# Antibody Fv design against a Ferruginivarius sediminum cold shock domain-containing protein

Target, the cold shock domain-containing protein: MREESFASAANDDGGQFASGTVKFYRADKGFGFVTPDDGSGDVYLPSKVLDALGIDRLQKGQRVKLRRRQGAKGPEVEDLRVLAS

Starting Fv, with heavy (HC) and light (LC) chains each numbered sequentially: VH: EVQLQQSGPELVRPGASMKISCKASGYTFTNYFMNWVKQSHGKNLEWIGLIYPSAGFISYNQKFKGKATLTVDKSSSTAYMELLSLTSEDSAVYYCARIPIDDDDDDASNYWGQGTTLTVSS VL: QAVVTQESALTTSPGETVTLTCRSSTGAVTTRYTVNWVQEKPDHLFTGLIGGKNRRNPGVPARFSGSLIGDKAALTITGAQTEDEAIYFCALFHDPLMVFGGGTKLTVL

Predicted starting complex, target first:
């Protein structure tokens, strides 16, 4: 992947962020899904990603940026940025 | 109004593979997990795995990894389970079931297909 | 890896309240679990009863309710009827795995 749009040294950890929308996140169950804007299919969102951000919940419909990886059970969010209002 | 219509009974030989279909209607197929369940004669239910049609998310019971393969066809709202390398131990009734994984969903009802009887004859 | 345990059999009488339970070998059944209840009648007729927190399927009578009681999930039938004689299974989902209980045969005499 080329590192052009946010391709500073701070962001070249092997993937690009895509825009998406939180489909749901269940804090009490520790998982959710994000729907990417590119139509590539929903992506599993584990609680460890939110824990790393210091966030314990996300609302359905929240706009985000996500970097994803292939996990054992399918695509999975590796890193997430919550878009501020 | 929610219906899960499974393919009919199958009689197959050992070593073969076969695929069971589960046609969903009456709801938005891609919004809910589809589960597969095995019931042997006189035995309890065994969960085989689940698939989330809107994602590539698939989870298997470890016992069935390598035995079962779950897929979906979103355009026809149909879930599939393929069973490989069949033996007499695979003879059972198999169900697809929409079973909610979320408490706060607007539609938290669980629905079951009518079952597909598989007989593996020696 | 979890084992989900239900009473193997229970007997009640018409009009009585009966509670079926569903226990996990890995610990308390908390709100981290999603609990579902299904009824099996002859022959292999599975009807969803309770899904999610305590949501009855359409057409399921109000006498059926789901809850968490102590460390267990519970299905309560308030005012049991003879047609409630069946086998009842719980299914516990703890991401990413689902486990069924062994089923409770309910007899209504």
């Amino acid at each position: 992947m080329r590192e052009e749009s946010f391709a500073s040294a701070a962001n070249d950890d092997g993937g690009q962020f895509a825009s998406g929308t939180v489909k749901f996140y269940r804090a009490d169950k520790g998982f959710g899904f994000v729907t990417p804007d590119d139509g590539s299919g929903d992506v599993y969102l584990p609680s460890k990603v939110l824990d790393a951000l210091g966030i314990d919940r996300l609302q359905k419909g929240q706009r985000v940026k996500l970097r994803r990886r292939q996990g054992a059970k399918g695509p999975e969010v590796e890193d997430l940025r919550v878009l501020a209002s | 109004e929610v219906q899960l219509q499974q393919s009919g009974p199958e009689l197959v030989r050992p070593g073969a593979s076969m695929k069971i279909s589960c046609k969903a209607s009456g709801y938005t197929f891609t919004n809910y997990f589809m589960n597969w369940v095995k019931q042997s004669h006189g035995k309890n239910l065994e969960w085989i795995g689940l698939i989330y049609p809107s994602a590539g998310f698939i989870s298997y019971n470890q016992k069935f990894k390598g035995k079962a393969t779950l897929t979906v066809d979103k355009s026809s709202s149909t879930a599939y389970m393929e069973l490989l390398s069949l033996t007499s131990e695979d003879s059972a009734v198999y169900y697809c079931a929409r079973i909610p994984i979320d408490d706060d969903d607007d539609d938290a009802s669980n629905y079951w297909g009518q079952g597909t009887t598989l007989t593996v004859s020696s | 890896q979890a084992v989900v345990t239900q009473e193997s059999a229970l007997t009640t009488s018409p009009g009585e309240t009966v509670t079926l339970t569903c226990r996990s070998s890995t610990g308390a059944v908390t709100t981290r679990y999603t609990v579902n209840w299904v009824q099996e009648k002859p022959d292999h007729l599975f009807t969803g009863l309770i899904g999610g927190k305590n949501r009855r399927n359409p057409g399921v009578p109000a006498r059926f309710s789901g809850s968490l009681i102590g460390d267990k999930a519970a299905l309560t039938i308030t005012g049991a009827q003879t047609e409630d004689e069946a086998i009842y299974f719980c299914a516990l989902f703890h991401d990413p795995l689902m486990v069924f209980g062994g089923g409770t045969k309910l007899t209504v005499l």

All structures and outcomes here are computed predictions, and none has been checked by experiment.

## 1. LC Y33->K

Replacing LC Y33->K in CDR-L1 gives a variant that is inferior by the score to the starting design, the initial baseline. The tyrosine forms a backbone hydrogen bond with target K29, whereas the lysine keeps no lasting contact. HC Y52 gains a hydrogen bond to target D42, but HC I101 and D102 lose their close fit against target F31 and R26. A positive charge may be unwelcome near target K29, or the ring may help shape the loop.

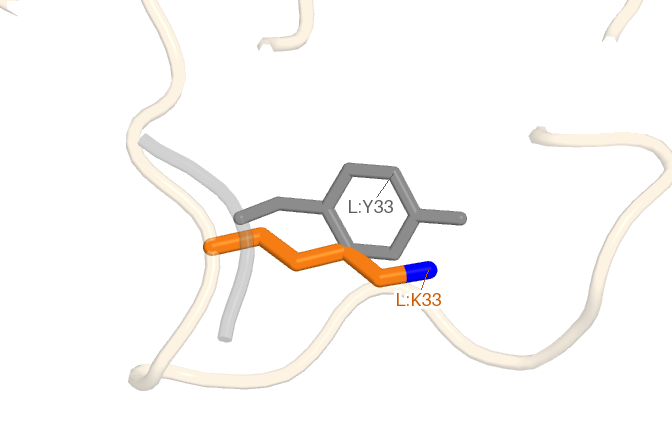
LC Y33->K with the old binder laid onto the new pose, old side chain gray and new orange; target residues, blue in these close-ups, are too distant to appear. In every panel, a dashed line is a polar contact in that particular model; the text goes by what most predictions agree on, which may be fewer bonds.

## 2. HC A55->Y

The calculation strongly disfavors HC A55->Y in CDR-H2. Alanine lies against target F33 and D42, and with tyrosine the complex cannot be placed reliably. The likely reason is that a spot suited to a methyl group has no room for a ring.

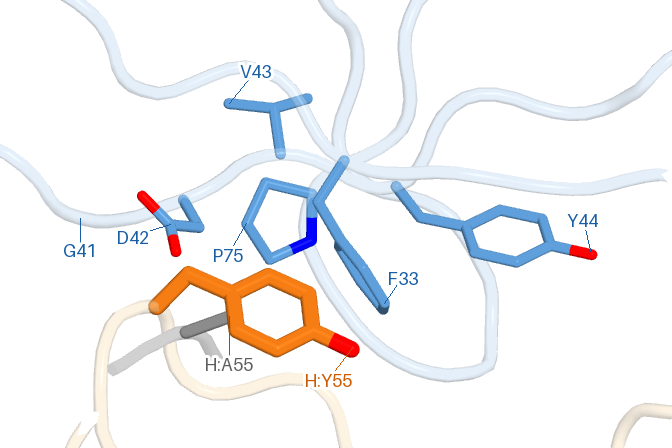
HC A55->Y beside target F33, G41, D42, V43, Y44 and P75.

## 3. HC D102->V

With HC D102->V in CDR-H3, predicted affinity is higher. The aspartate rests against target R26 and forms a salt bridge with it. Valine gives that up and instead meets target F24, K29 and F31. Covering these aromatic rings with a nonpolar group appears to be worth more than the charge pair. This variant becomes the baseline.

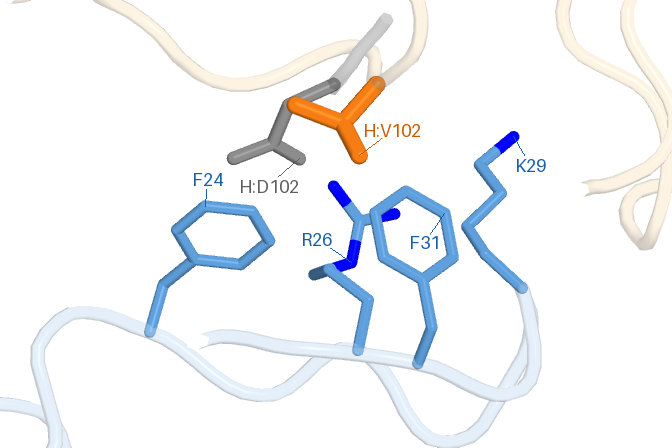
HC D102->V with target F24, R26, K29 and F31.

## 4. HC A55->L

HC A55->L is far inferior by the score. In the baseline the alanine touches target D42, while the leucine variant yields no trustworthy binding arrangement. An aliphatic and an aromatic replacement fare alike here, which points to size as the problem.

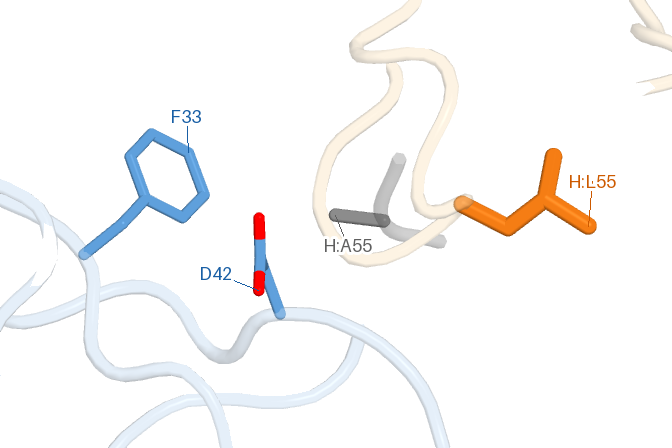
HC A55->L next to target F33 and D42.

## 5. HC F57->M and LC T34->S

Pairing HC F57->M in CDR-H2 with LC T34->S in CDR-L1 makes predicted affinity much lower. Methionine reaches the same target residues as phenylalanine, F33, Y44 and K73, though without a flat ring to set against them. Serine only grazes target K29, to which threonine hydrogen-bonds. Elsewhere, HC N31 gains a hydrogen bond to target K23 and HC S54 settles against target D42, without making up the deficit. Either replacement could be responsible, and neither is kept.

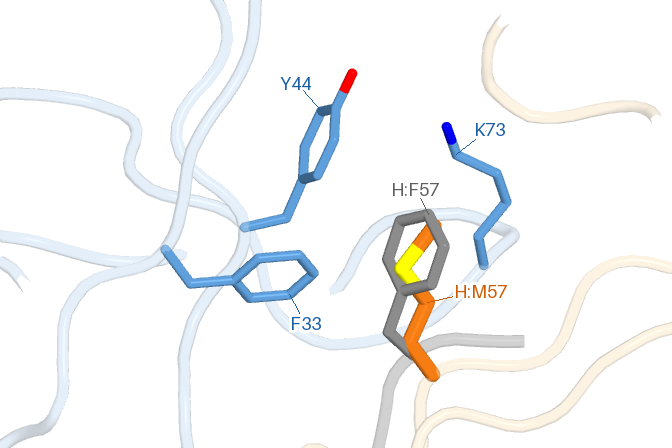
HC F57->M with target F33, Y44 and K73.

## 6. HC F57->W

HC F57->W is favored by the calculation. Tryptophan retains the contacts with target F33, Y44 and K73 and extends to G74. Nearby, HC S54 comes into contact with target D42, and HC S59 with target K73. The broader ring probably covers this partly aromatic surface more fully and helps seat CDR-H2. The baseline now carries HC V102 and W57.

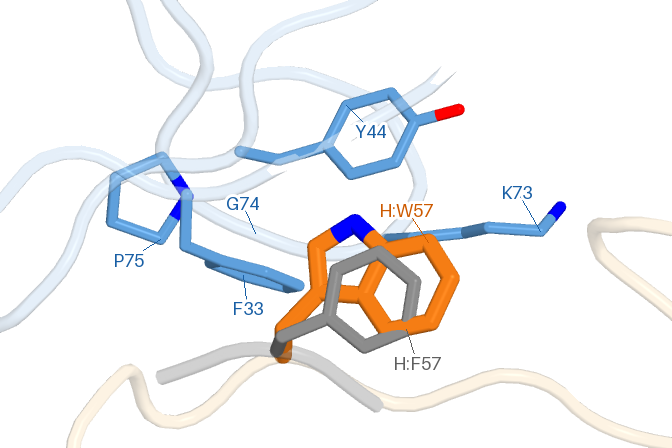
HC F57->W among target F33, Y44, K73, G74 and P75.

## 7. HC I58->P and LC T31->S

Predicted affinity is far lower for HC I58->P in CDR-H2 combined with LC T31->S in CDR-L1. In the baseline, HC I58 and target K73 are hydrogen-bonded main chain to main chain, while LC T31 touches target D28 and has a backbone hydrogen bond with K29. The variant has no dependable pose. Proline lacks an amide hydrogen and restricts the backbone, making it the likelier cause, but the two replacements are not tested separately.

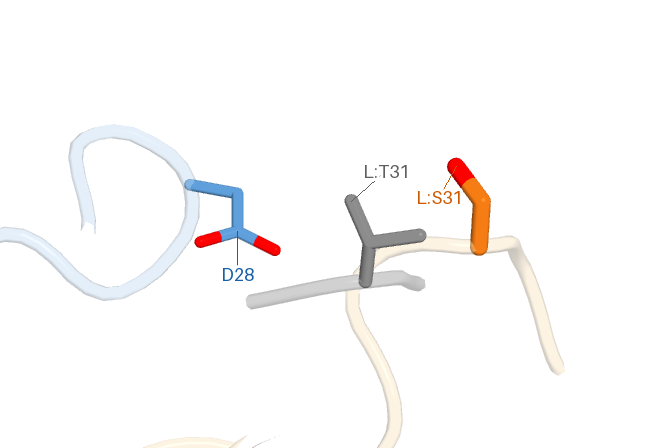
LC T31->S near target D28.

## 8. HC F33->Y and HC D104->Y

Together, HC F33->Y in CDR-H1 and HC D104->Y in CDR-H3 are heavily disfavored by the calculation. HC Y33 lies against target F33 just as the phenylalanine does. HC D104 only brushes target F24 and R26, and its replacement holds no steady contact. These small differences do not explain so large a drop, and the baseline stands.

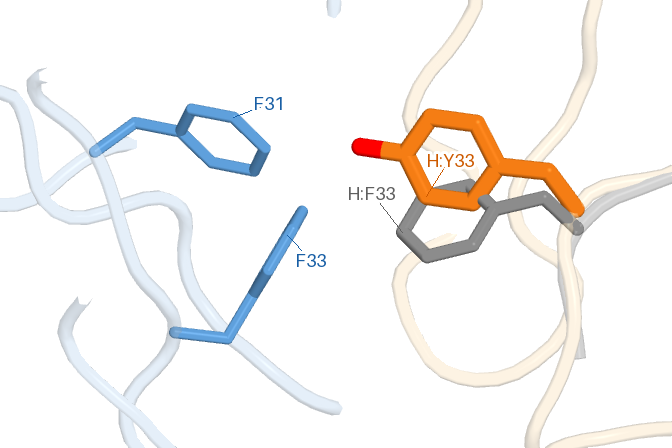
HC F33->Y with target F31 and F33.

## 9. LC D95->E

LC D95->E in CDR-L3 is about level with the baseline by the score. Both acids sit against target F31 and Y44 and hydrogen-bond to Y44. The extra methylene seems to fit without adding anything, and the aspartate stays.

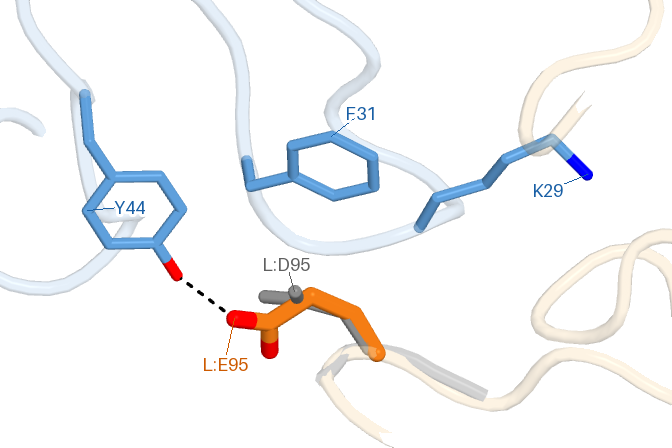
LC D95->E with target K29, F31 and Y44.

## 10. HC N31->D and HC W57->F

The variant with HC N31->D in CDR-H1 and HC W57->F has lower predicted affinity. At HC 31, a hydrogen bond to target K23 becomes a salt bridge. Returning to phenylalanine gives up target G74, and the contacts of HC S54, HC S59 and LC T31 with target D42, K73 and D28, respectively, are reduced or lost. Given variant 6, the smaller ring plausibly explains the decline. The effect of the salt bridge alone remains unknown.

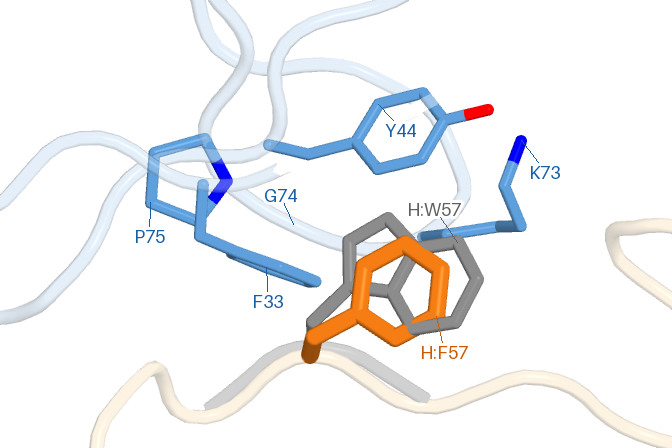
HC W57->F with target F33, Y44, K73, G74 and P75.

## 11. HC S59->Y

By the score, HC S59->Y in CDR-H2 is greatly inferior. Serine and tyrosine both contact target K73. HC Y52 picks up a hydrogen bond to target D42, while LC T31 loses touch with target D28. The bulky ring may shift the Fv on the target, though the contacts do not account for the size of the loss.

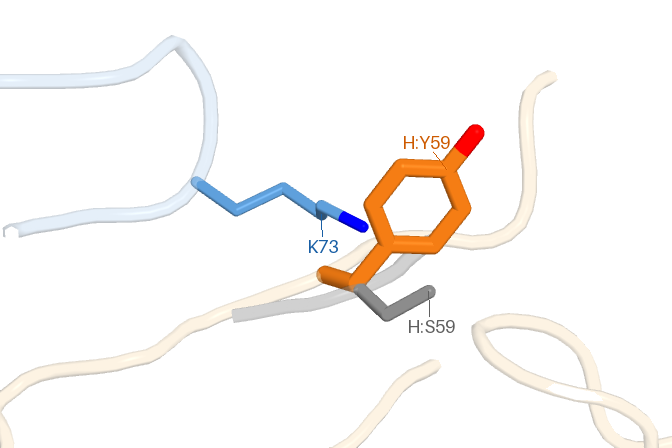
HC S59->Y beside target K73.

## 12. HC I101->V and LC D95->I

The calculation favors HC I101->V in CDR-H3 together with LC D95->I. The shorter valine still meets target F31. LC I95 stays against target F31 and Y44 but cannot form the aspartate's hydrogen bond to Y44. HC S54 gains a hydrogen bond to target K23, and LC T31 parts from target D28. A nonpolar side chain may suit these rings better than a carboxylate, echoing variant 3, but neither replacement can be credited alone. Both join the baseline.

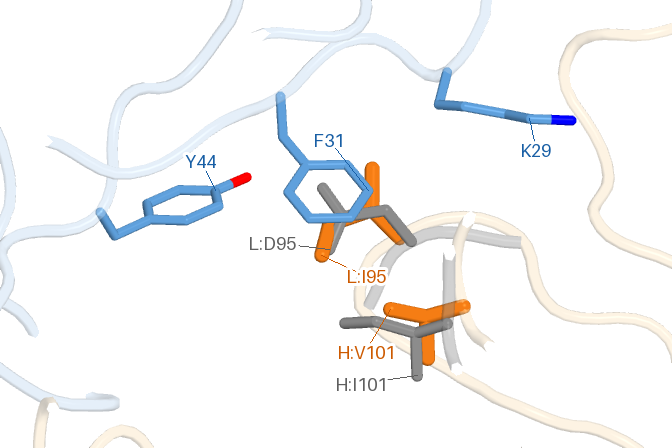
LC D95->I and HC I101->V with target K29, F31 and Y44.

## 13. LC Y33->F

Predicted affinity is essentially unchanged by LC Y33->F. The backbone hydrogen bond with target K29 persists, so the hydroxyl looks dispensable. Set beside variant 1, this suggests that a neutral ring supports the loop where lysine does not. The baseline keeps tyrosine.

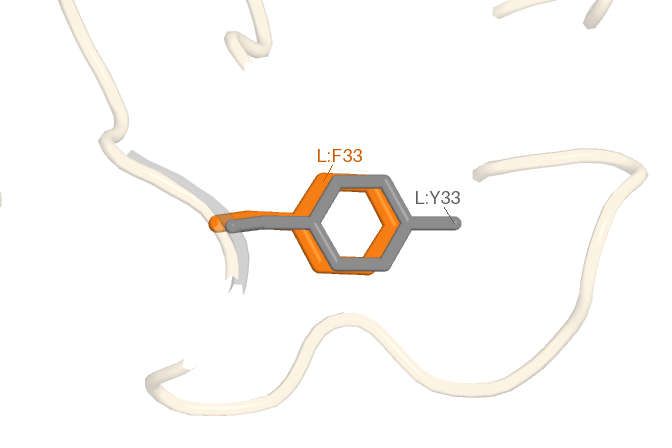
LC Y33->F, with no target residue near enough to be drawn.

## 14. LC R32->K

The calculation is largely indifferent to LC R32->K in CDR-L1. Arginine lies along target K29, whereas lysine only skims target D28 and K29. The closer arginine contact apparently contributes little, and the replacement is not adopted.

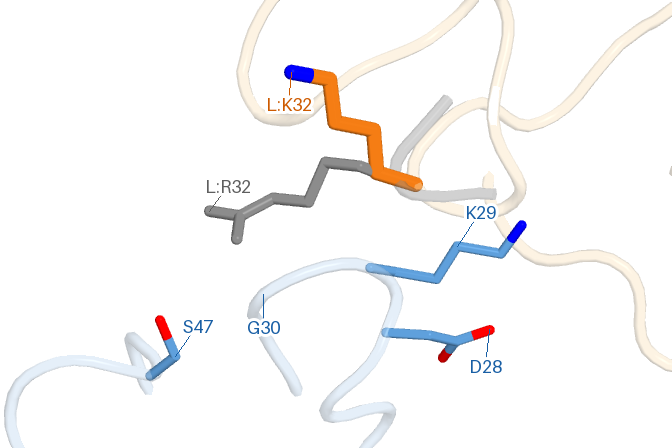
LC R32->K with target D28, K29, G30 and S47.

## 15. LC T31->D

LC T31->D comes out roughly even by the score. Both residues make a backbone hydrogen bond with target K29, and the aspartate adds no salt bridge. The side chain may matter little to this contact, so the baseline is unchanged.

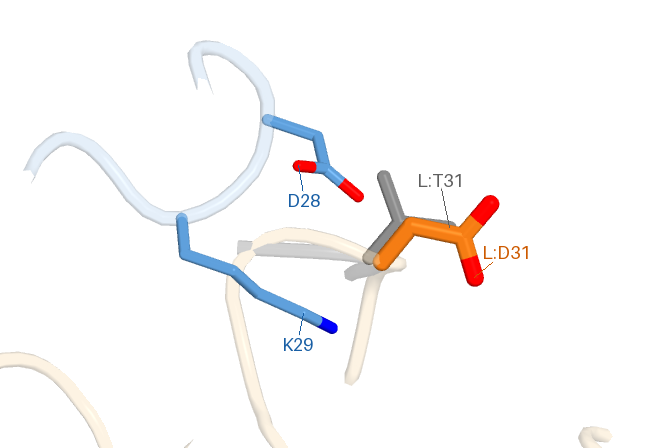
LC T31->D near target D28 and K29.

## Best design and what the target wants

The best design is variant 12, which carries HC F57->W, HC I101->V, HC D102->V and LC D95->I. Its interface is modelled with confidence, and its predicted affinity is much higher than that of the starting Fv.

Final sequence: VH: EVQLQQSGPELVRPGASMKISCKASGYTFTNYFMNWVKQSHGKNLEWIGLIYPSAGWISYNQKFKGKATLTVDKSSSTAYMELLSLTSEDSAVYYCARIPVVDDDDDASNYWGQGTTLTVSS VL: QAVVTQESALTTSPGETVTLTCRSSTGAVTTRYTVNWVQEKPDHLFTGLIGGKNRRNPGVPARFSGSLIGDKAALTITGAQTEDEAIYFCALFHIPLMVFGGGTKLTVL

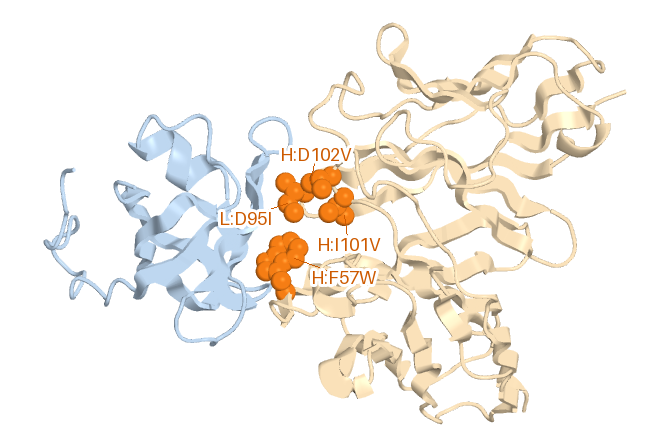
The whole final complex, target pale blue and binder pale orange, with side chains that differ from the start as orange spheres.

The predictions favor nonpolar cover for the aromatic residues on the target's strands. Target F33 and Y44 take a broad ring at HC 57, preferably tryptophan, with HC F33, Y52 and A55 also meeting target F33. Target F31 is covered by HC V101, HC V102, LC F93 and LC I95. Valine is favored over aspartate at HC 102, while the support for HC V101 and LC I95 applies only to the pair.

Polar contacts surround this patch in the final model. HC N31, Y52 and S54 hydrogen-bond to target K23, HC S54 to target D42, and the HC I58 backbone to target K73. The acidic HC D103 forms salt bridges with target R26 and K29, despite lying near target D28. LC T31, Y33 and T34 also hydrogen-bond with target K29, and the calculation tolerates aspartate at LC 31, lysine at LC 32 and phenylalanine at LC 33.

The predictions favor keeping HC 55 and HC 59 small and avoiding lysine at LC 33. Proline at HC 58, methionine at HC 57, serine at LC 34 and tyrosine at HC 33 or HC 104 also warrant caution, although each appears only within a disfavored pair.